The target is a DUF3231 family protein from Priestia.

Target sequence: MHKEAPKLYDNGFDIMFVRLIKEISIGIHTLNLTMSYRKDLREIFRELSIVTQKYFDFCTEYLIERGLIPKSPFVDPIKSVEFVKDASYLGVLNPIKGKRPLNTVEMAHIYHAIESNMMGMQMIFGFAQCAENKEVGKFFSKGGELAKRMIKELGNFF

Starting minibinder sequence: SKKREKERERYKKYLELKLKFARKFKKNLDKNIKKAEVLIKEYDDDDDDDDDDDDAHRRLLKRLLVHFKKRKEKLKEFEDEAIERLKKQ

Predicted structure:
């Protein structure tokens, strides 16, 4: 009994890539929040930003523990490393009905957020299948499921 | 050997998917850079008085713009690395 062929997948490279994507996405969610006048839309982008920050932090800590990235001097301390375990936080925003119609800019933001989450979900599930340990795999699997629910919630605006 | 060839083919498709995602994400980032630039220009063009809330928003937009542009260069680096890994396959 001996070693399998060397693995082709590189979890470090994949996590560095996800970290960069999440880092950029934090800024995009913030921009979208500042351009949203409906309260329920602002709440969704706030929640997306929080979730994205948690994934960024996990990726950052993973890389630091493995000596693949130095600590960033502008990474804010996060007091709680809790993952969003239940998409009901996003669902609570739905009870507010009778709001003004979405404007063209808000509709474009929702559409682009859906598209980004659909593509990101496929990539994240791929990382889950290739994860080198069970806890990393579970983390990305939960992220993929949450992305799926976010796509559904964002789609409810149309 | 046949199993190894099949796994290499899967990995190749995975890298191609990642590259396709990175390119599309970069296009979306460009759109957001443009949004921020337009909003900043609107603040600069307004003959506004000293509204502190508008000034804070303008500063946030400028920081976001710097953030986006800097990370766009890093995104190019990941694209190039993915391309290099594809060449090795």
């Amino acid at each position: 009994m001996h070693k399998e062929a060397p693995k082709l997948y590189d979890n470090g490279f994949d996590i560095m890539f996800v970290r960069l994507i999440k880092e950029i996405s934090i800024g995009i969610h913030t921009l979208n929040l500042t351009m949203s006048y409906r309260k329920d839309l602002r709440e969704i982008f706030r929640e997306l930003s929080i979730v994205t920050q948690k994934y960024f932090d996990f990726c950052t800590e993973y890389l630091i523990e493995r000596g693949l990235i130095p600590k960033s001097p502008f990474v804010d301390p996060i007091k709680s490393v809790e993952f969003v375990k239940d998409a009901s936080y996003l669902g609570v925003l739905n009870p507010i009905k009778g709001k003004r119609p979405l404007n063209t800019v808000e509709m474009a933001h929702i559409y682009h957020a859906i598209e980004s989450n659909m593509m990101g979900m496929q990539m994240i599930f791929g990382f889950a299948q290739c994860a080198e340990n069970k806890e990393v795999g579970k983390f990305f699997s939960k992220g993929g499921e949450l992305a799926k629910r976010m796509i559904k919630e964002l789609g409810n605006f149309f | 050997s046949k199993k190894r060839e099949k796994e290499r083919e899967r990995y190749k498709k995975y890298l191609e998917l990642k590259l396709k995602f990175a390119r599309k994400f970069k296009k979306n980032l460009d759109k957001n850079i443009k949004k921020a630039e337009v909003l900043i220009k609107e603040y600069d063009d307004d003959d506004d008085d000293d509204d502190d809330d508008d000034d804070a928003h303008r500063r946030l937009l400028k920081r976001l713009l710097v953030h986006f542009k800097k990370r766009k260069e890093k995104l190019k680096e990941f694209e190039d690395e993915a391309i290099e890994r594809l060449k090795k396959q």

All structures and effects on binding described here are computed estimates, and none has been tested by experiment.

The first candidate, carrying Y14L and F21I, shows no predicted change in affinity relative to its parent, the best design so far. Both mutations shrink aromatic residues on the binder's first helix. L14 gives up target Y9 and the hydrogen bond to D14, but keeps F127 and reaches C130. I21 holds most of the phenylalanine's hydrophobic contacts, including target M119 and M123. The starting design remains the parent.

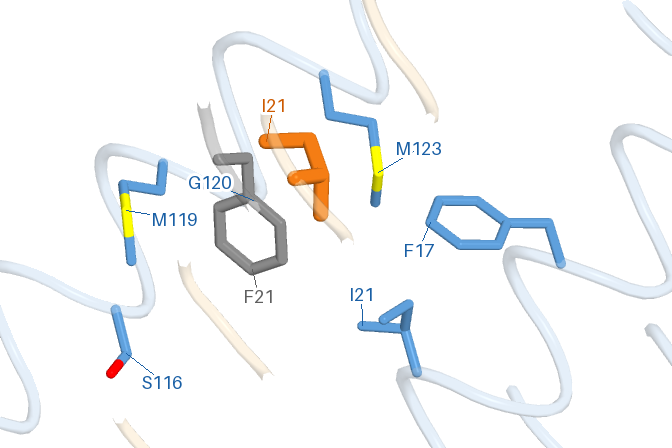
F21I beside target F17, I21, M119 and M123, with the old side chain in gray, the new one in orange and the target's residues in blue. Each close-up shows one of several predicted models, with close polar atoms joined by dashes; the description keeps to bonds found in a majority of the models.

For this binder, N28R is predicted to hinder binding. The asparagine only grazes target I28, H112 and S116, whereas arginine lies against the first two and hydrogen-bonds to the third. However, binder K24 loses its salt bridge to target E115. The added length or positive charge may cost more than the new contacts return, and the mutation is dropped.

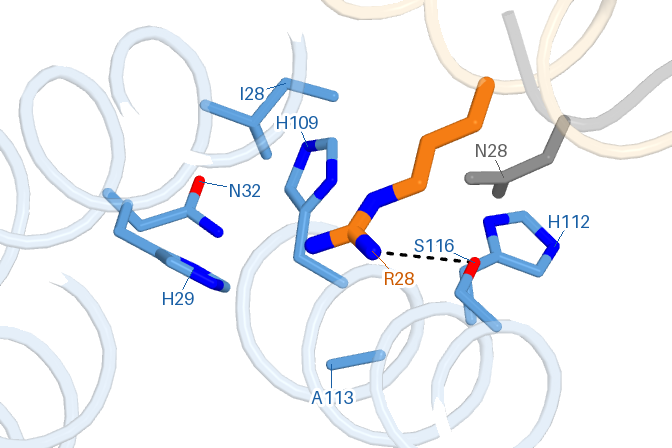
N28R with target I28, H112 and S116.

Grafting L17T and N28E onto the parent leaves its modeled grip about the same. The shorter T17 lets go of target Q122, and E28 only brushes H112 and S116. Binder K24 again loses its bridge to target E115, so that loss alone is unlikely to explain the N28R result. Neither mutation is kept.

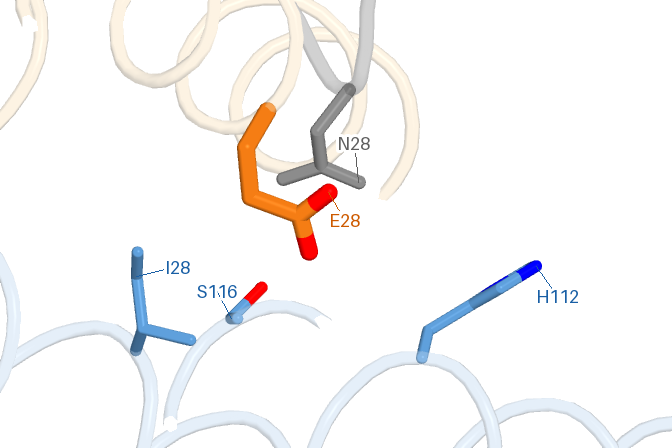
N28E with target I28, H112 and S116.

In terms of predicted binding, K18R with K24A is a step backward. Binder K18 lies across target F13 and F17 and pairs with D14, but arginine retains only F13 despite having the same charge. A24 still meets target M119 and cannot pair with E115. The binder also shifts, pulling its F25 off target I24. Either mutation could be responsible, and both are discarded.

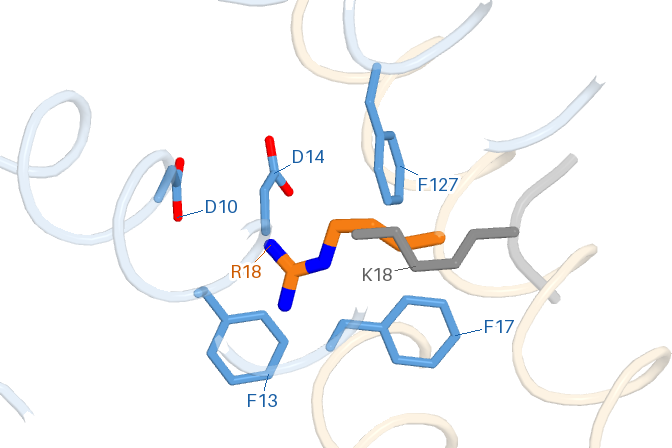
K18R with target F13, D14 and F17.

The R8Q and K18Y candidate has about the same computed affinity as the parent. Binder position 8 only skims target L8 in either form. Y18 gives up the salt bridge to target D14 and sits among F13, F17 and F127, suggesting that nonpolar contact can stand in for charge here. The parent stays.

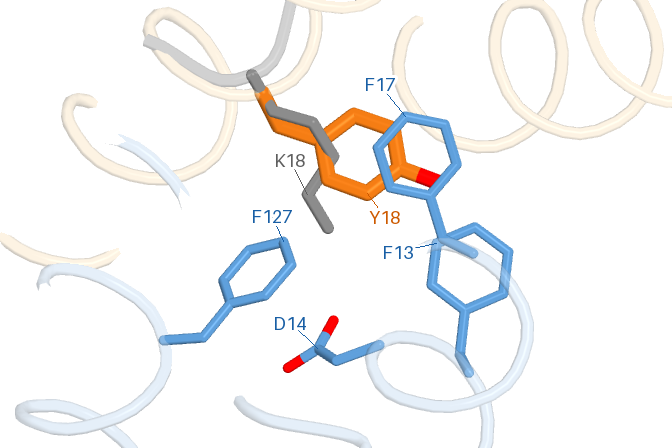
K18Y with target F13, D14, F17 and F127.

Together, F21Y and H67F are expected to help binding. Y21 keeps target M119 and M123, leaves F17, I21 and G120, and reaches Q122, a more polar neighbor that may suit its hydroxyl. On the second helix, F67 stays against target E23 without histidine's backbone hydrogen bond. The binder repositions, bringing its L17 onto target G126 and F127. The new seating may matter, though neither mutation can take sole credit. This candidate becomes the parent.

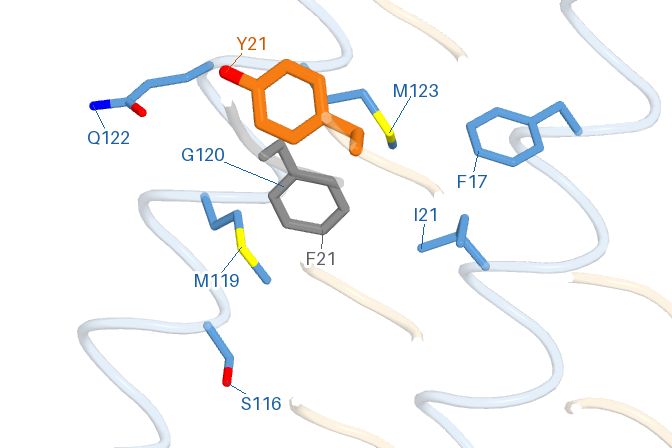
F21Y with target F17, M119, Q122 and M123.

Adding N32Y and R71A sharply loosens the predicted grip. Binder Y32 adds contact with target L31 and a hydrogen bond to S116, but neighboring binder K35 loses several contacts, including its hold on target L31. A71 forfeits arginine's salt bridge to target E23 and its contact with L20. Crowding at 32 and lost anchoring at 71 are both plausible causes, and the pair is rejected.

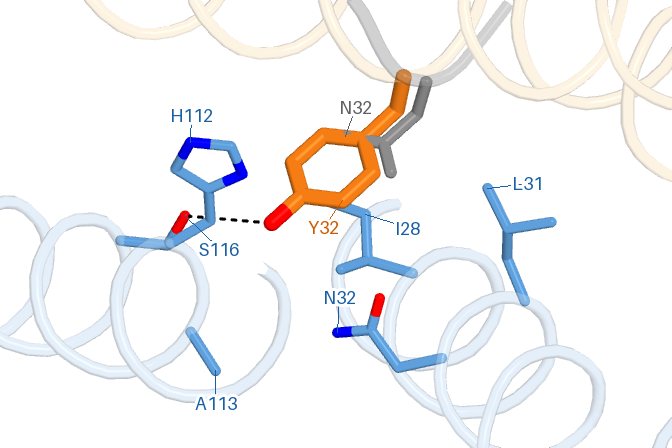
N32Y with target I28, L31 and S116.

For modeled binding, A22M with K35E is neither a gain nor a loss. M22 meets target F17, as alanine already does. E35 keeps a hydrogen bond to target H109 but sheds lysine's contacts with L31, N32 and M35. The binder shifts again, and new contacts elsewhere may compensate. The parent is unchanged.

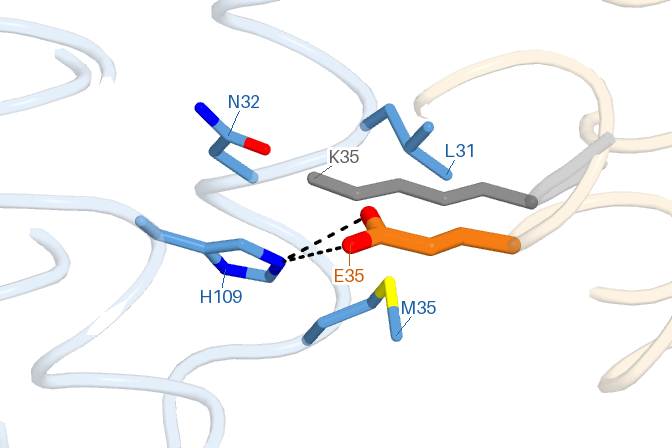
K35E with target L31, N32, M35 and H109.

The candidate with K13E and L61F shows a predicted loss in affinity. Binder K13 rests on target C130, while glutamate finds no stable partner. F61 makes firmer contact with target L31 than leucine does, but binder L17 slips off target F127. A weaker hold around C130 and F127 may outweigh the added bulk, and neither mutation goes forward.

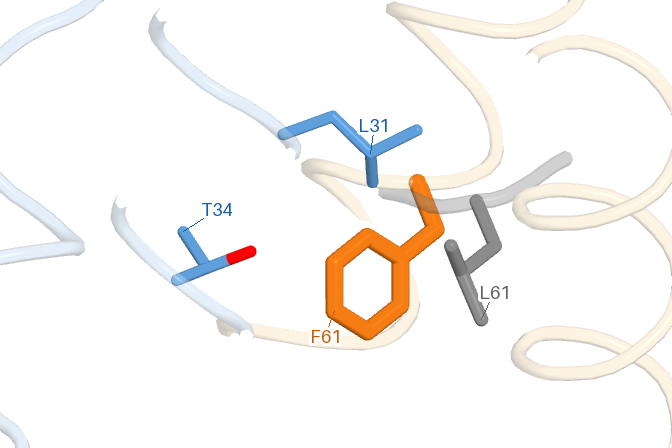
L61F with target L31 and T34.

In the model, L60Y with R85M is binding-neutral. Y60 turns leucine's glancing approach to target T30 into a steady contact, while binder position 85 has no lasting partner before or after. A larger ring at 60 seems to add little, so the parent is retained.

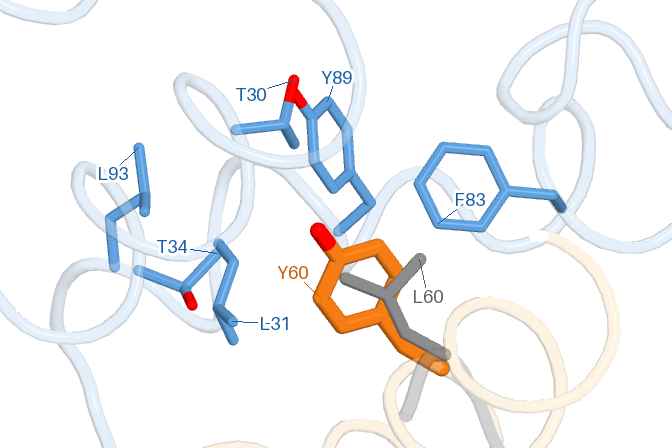
L60Y with target T30, T34 and F83.

Introducing L29F and N32V greatly weakens the computed grip. Binder F29 extends from target I24 to I28, which V32 also touches, as the asparagine does. Across on the second helix, binder L64 loses target G27 and binder L75 moves from target I24 to F17. The ring may wedge the helices out of place, or position 32 may need its small polar side chain. Both mutations are dropped.

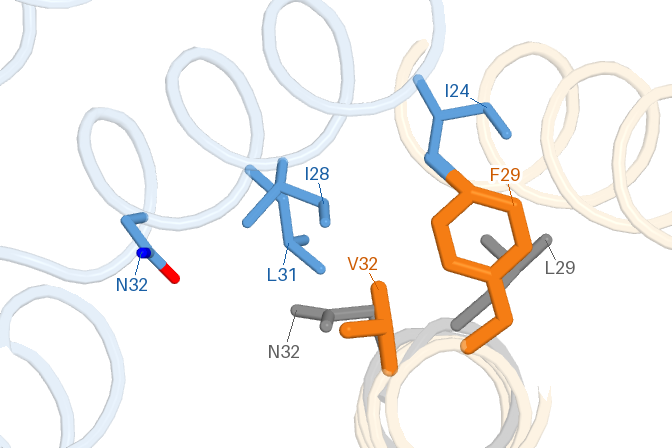
L29F and N32V with target I24, I28 and L31.

In predicted binding, F25W with E84R is an improvement over the parent. W25 keeps target I21 and M119 while leaving G120 and M123, and binder position 84 has no steady target contact either way. Binder R63 gains a salt bridge to target D86. The larger ring may fill its hydrophobic site better, but the contacts do not clearly explain the gain. Both mutations are carried forward.

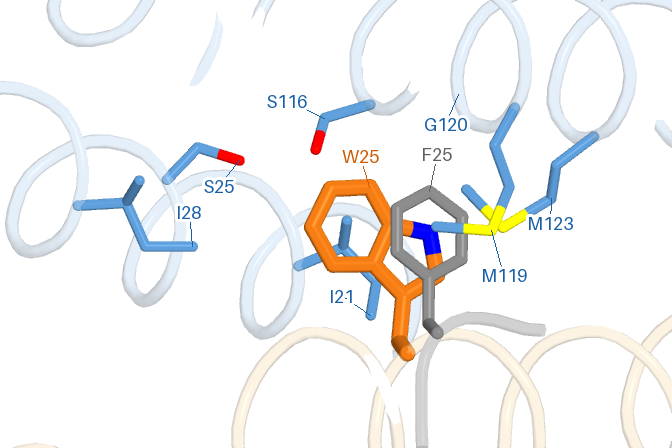
F25W with target I21, M119, G120 and M123.

The K18I and K31R candidate shows a computed gain in affinity. In this parent, binder K18 touches target F17 and F127 without a salt bridge. Isoleucine adds F13 and D14, placing a nonpolar side chain among three aromatic rings. Binder K31 has no stable partner, whereas arginine lies against target H112 and pairs with E115. Both changes make chemical sense, though their shares cannot be separated. This is the new parent.

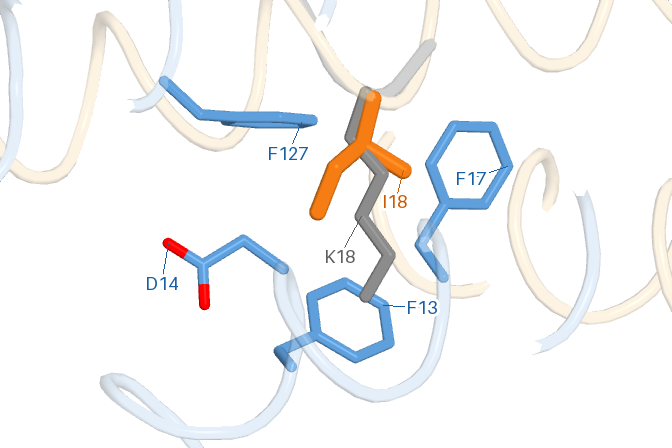
K18I with target F13, D14, F17 and F127.

On its own, H57L is predicted to be binding-neutral. Leucine stays against target T34 and reaches L90, but cannot make histidine's hydrogen bond to T34. Polar and hydrophobic contacts appear to trade evenly, and the binder keeps H57.

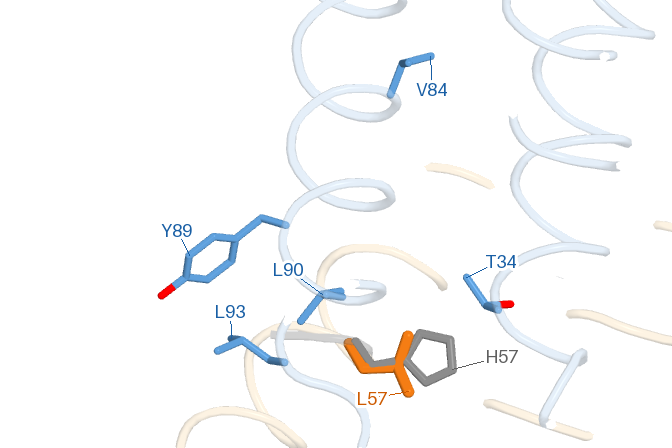
H57L with target T34 and L90.

Grafting Y14R onto the parent improves its predicted grip. The tyrosine touches target D14 and F127 but no longer hydrogen-bonds to D14. Arginine keeps both contacts, forms a salt bridge with D14, hydrogen-bonds to the backbone of C130 and reaches E132. Binder R10 also gains a hydrogen bond to the backbone of target A131. A long, positive side chain appears well matched to this acidic edge, and the mutation is kept.

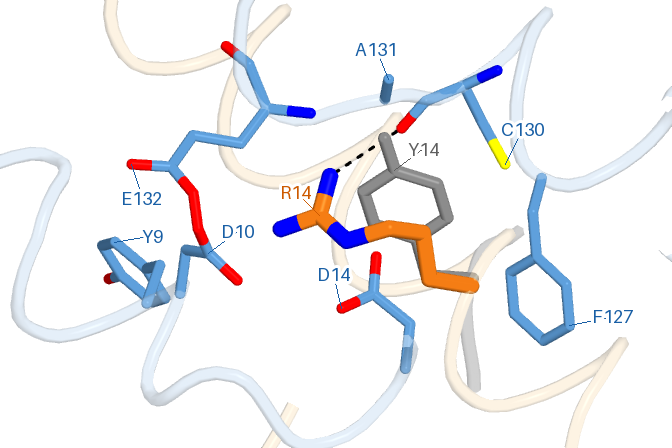
Y14R with target D14, F127, C130 and E132.

This last candidate is the best overall. It carries Y14R, K18I, F21Y, F25W, K31R, H67F and E84R, and is predicted to bind far better than the starting design, with a confidently modeled interface.

Final sequence: SKKREKERERYKKRLELILKYARKWKKNLDRNIKKAEVLIKEYDDDDDDDDDDDDAHRRLLKRLLVFFKKRKEKLKEFEDEAIRRLKKQ

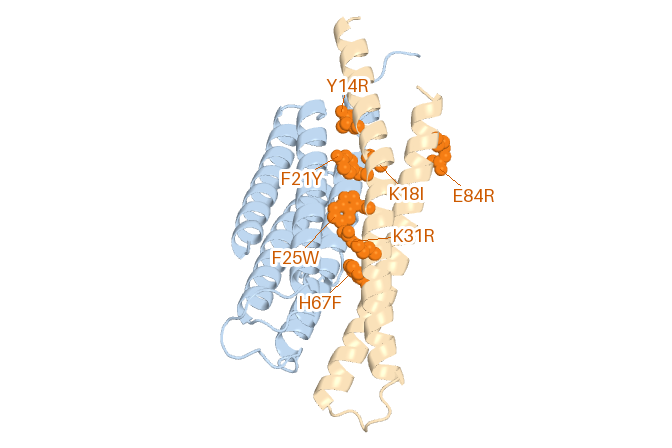
The final complex, with the target in pale blue, the binder in pale orange and the side chains that differ from the start as orange spheres.

The predictions favor two helices that cover the target's hydrophobic surface and meet the acidic residues around it. On the binder's first helix, that means a nonpolar residue at 18 among target F13, F17 and F127, and large aromatics at 21 and 25 against M119 and its neighbors. On the second, binder L64, F67, F68, L75 and F78 cover the stretch from target F13 to L31. Arginines at binder positions 14, 31, 63 and 71 pair with target D14, E115, D86 and E23, respectively. Among the retained mutations, only Y14R shows its predicted benefit in isolation.

The models argue against arginine at binder position 28. They also suggest preserving binder K13, L29, N32, L61 and R71 and avoiding K18R with K24A, although all that evidence comes from paired mutations. Both large predicted losses involve replacing binder N32. Extra hydrophobic contact at binder positions 57 and 60 brings no predicted gain, so added contact alone is a poor guide on this target.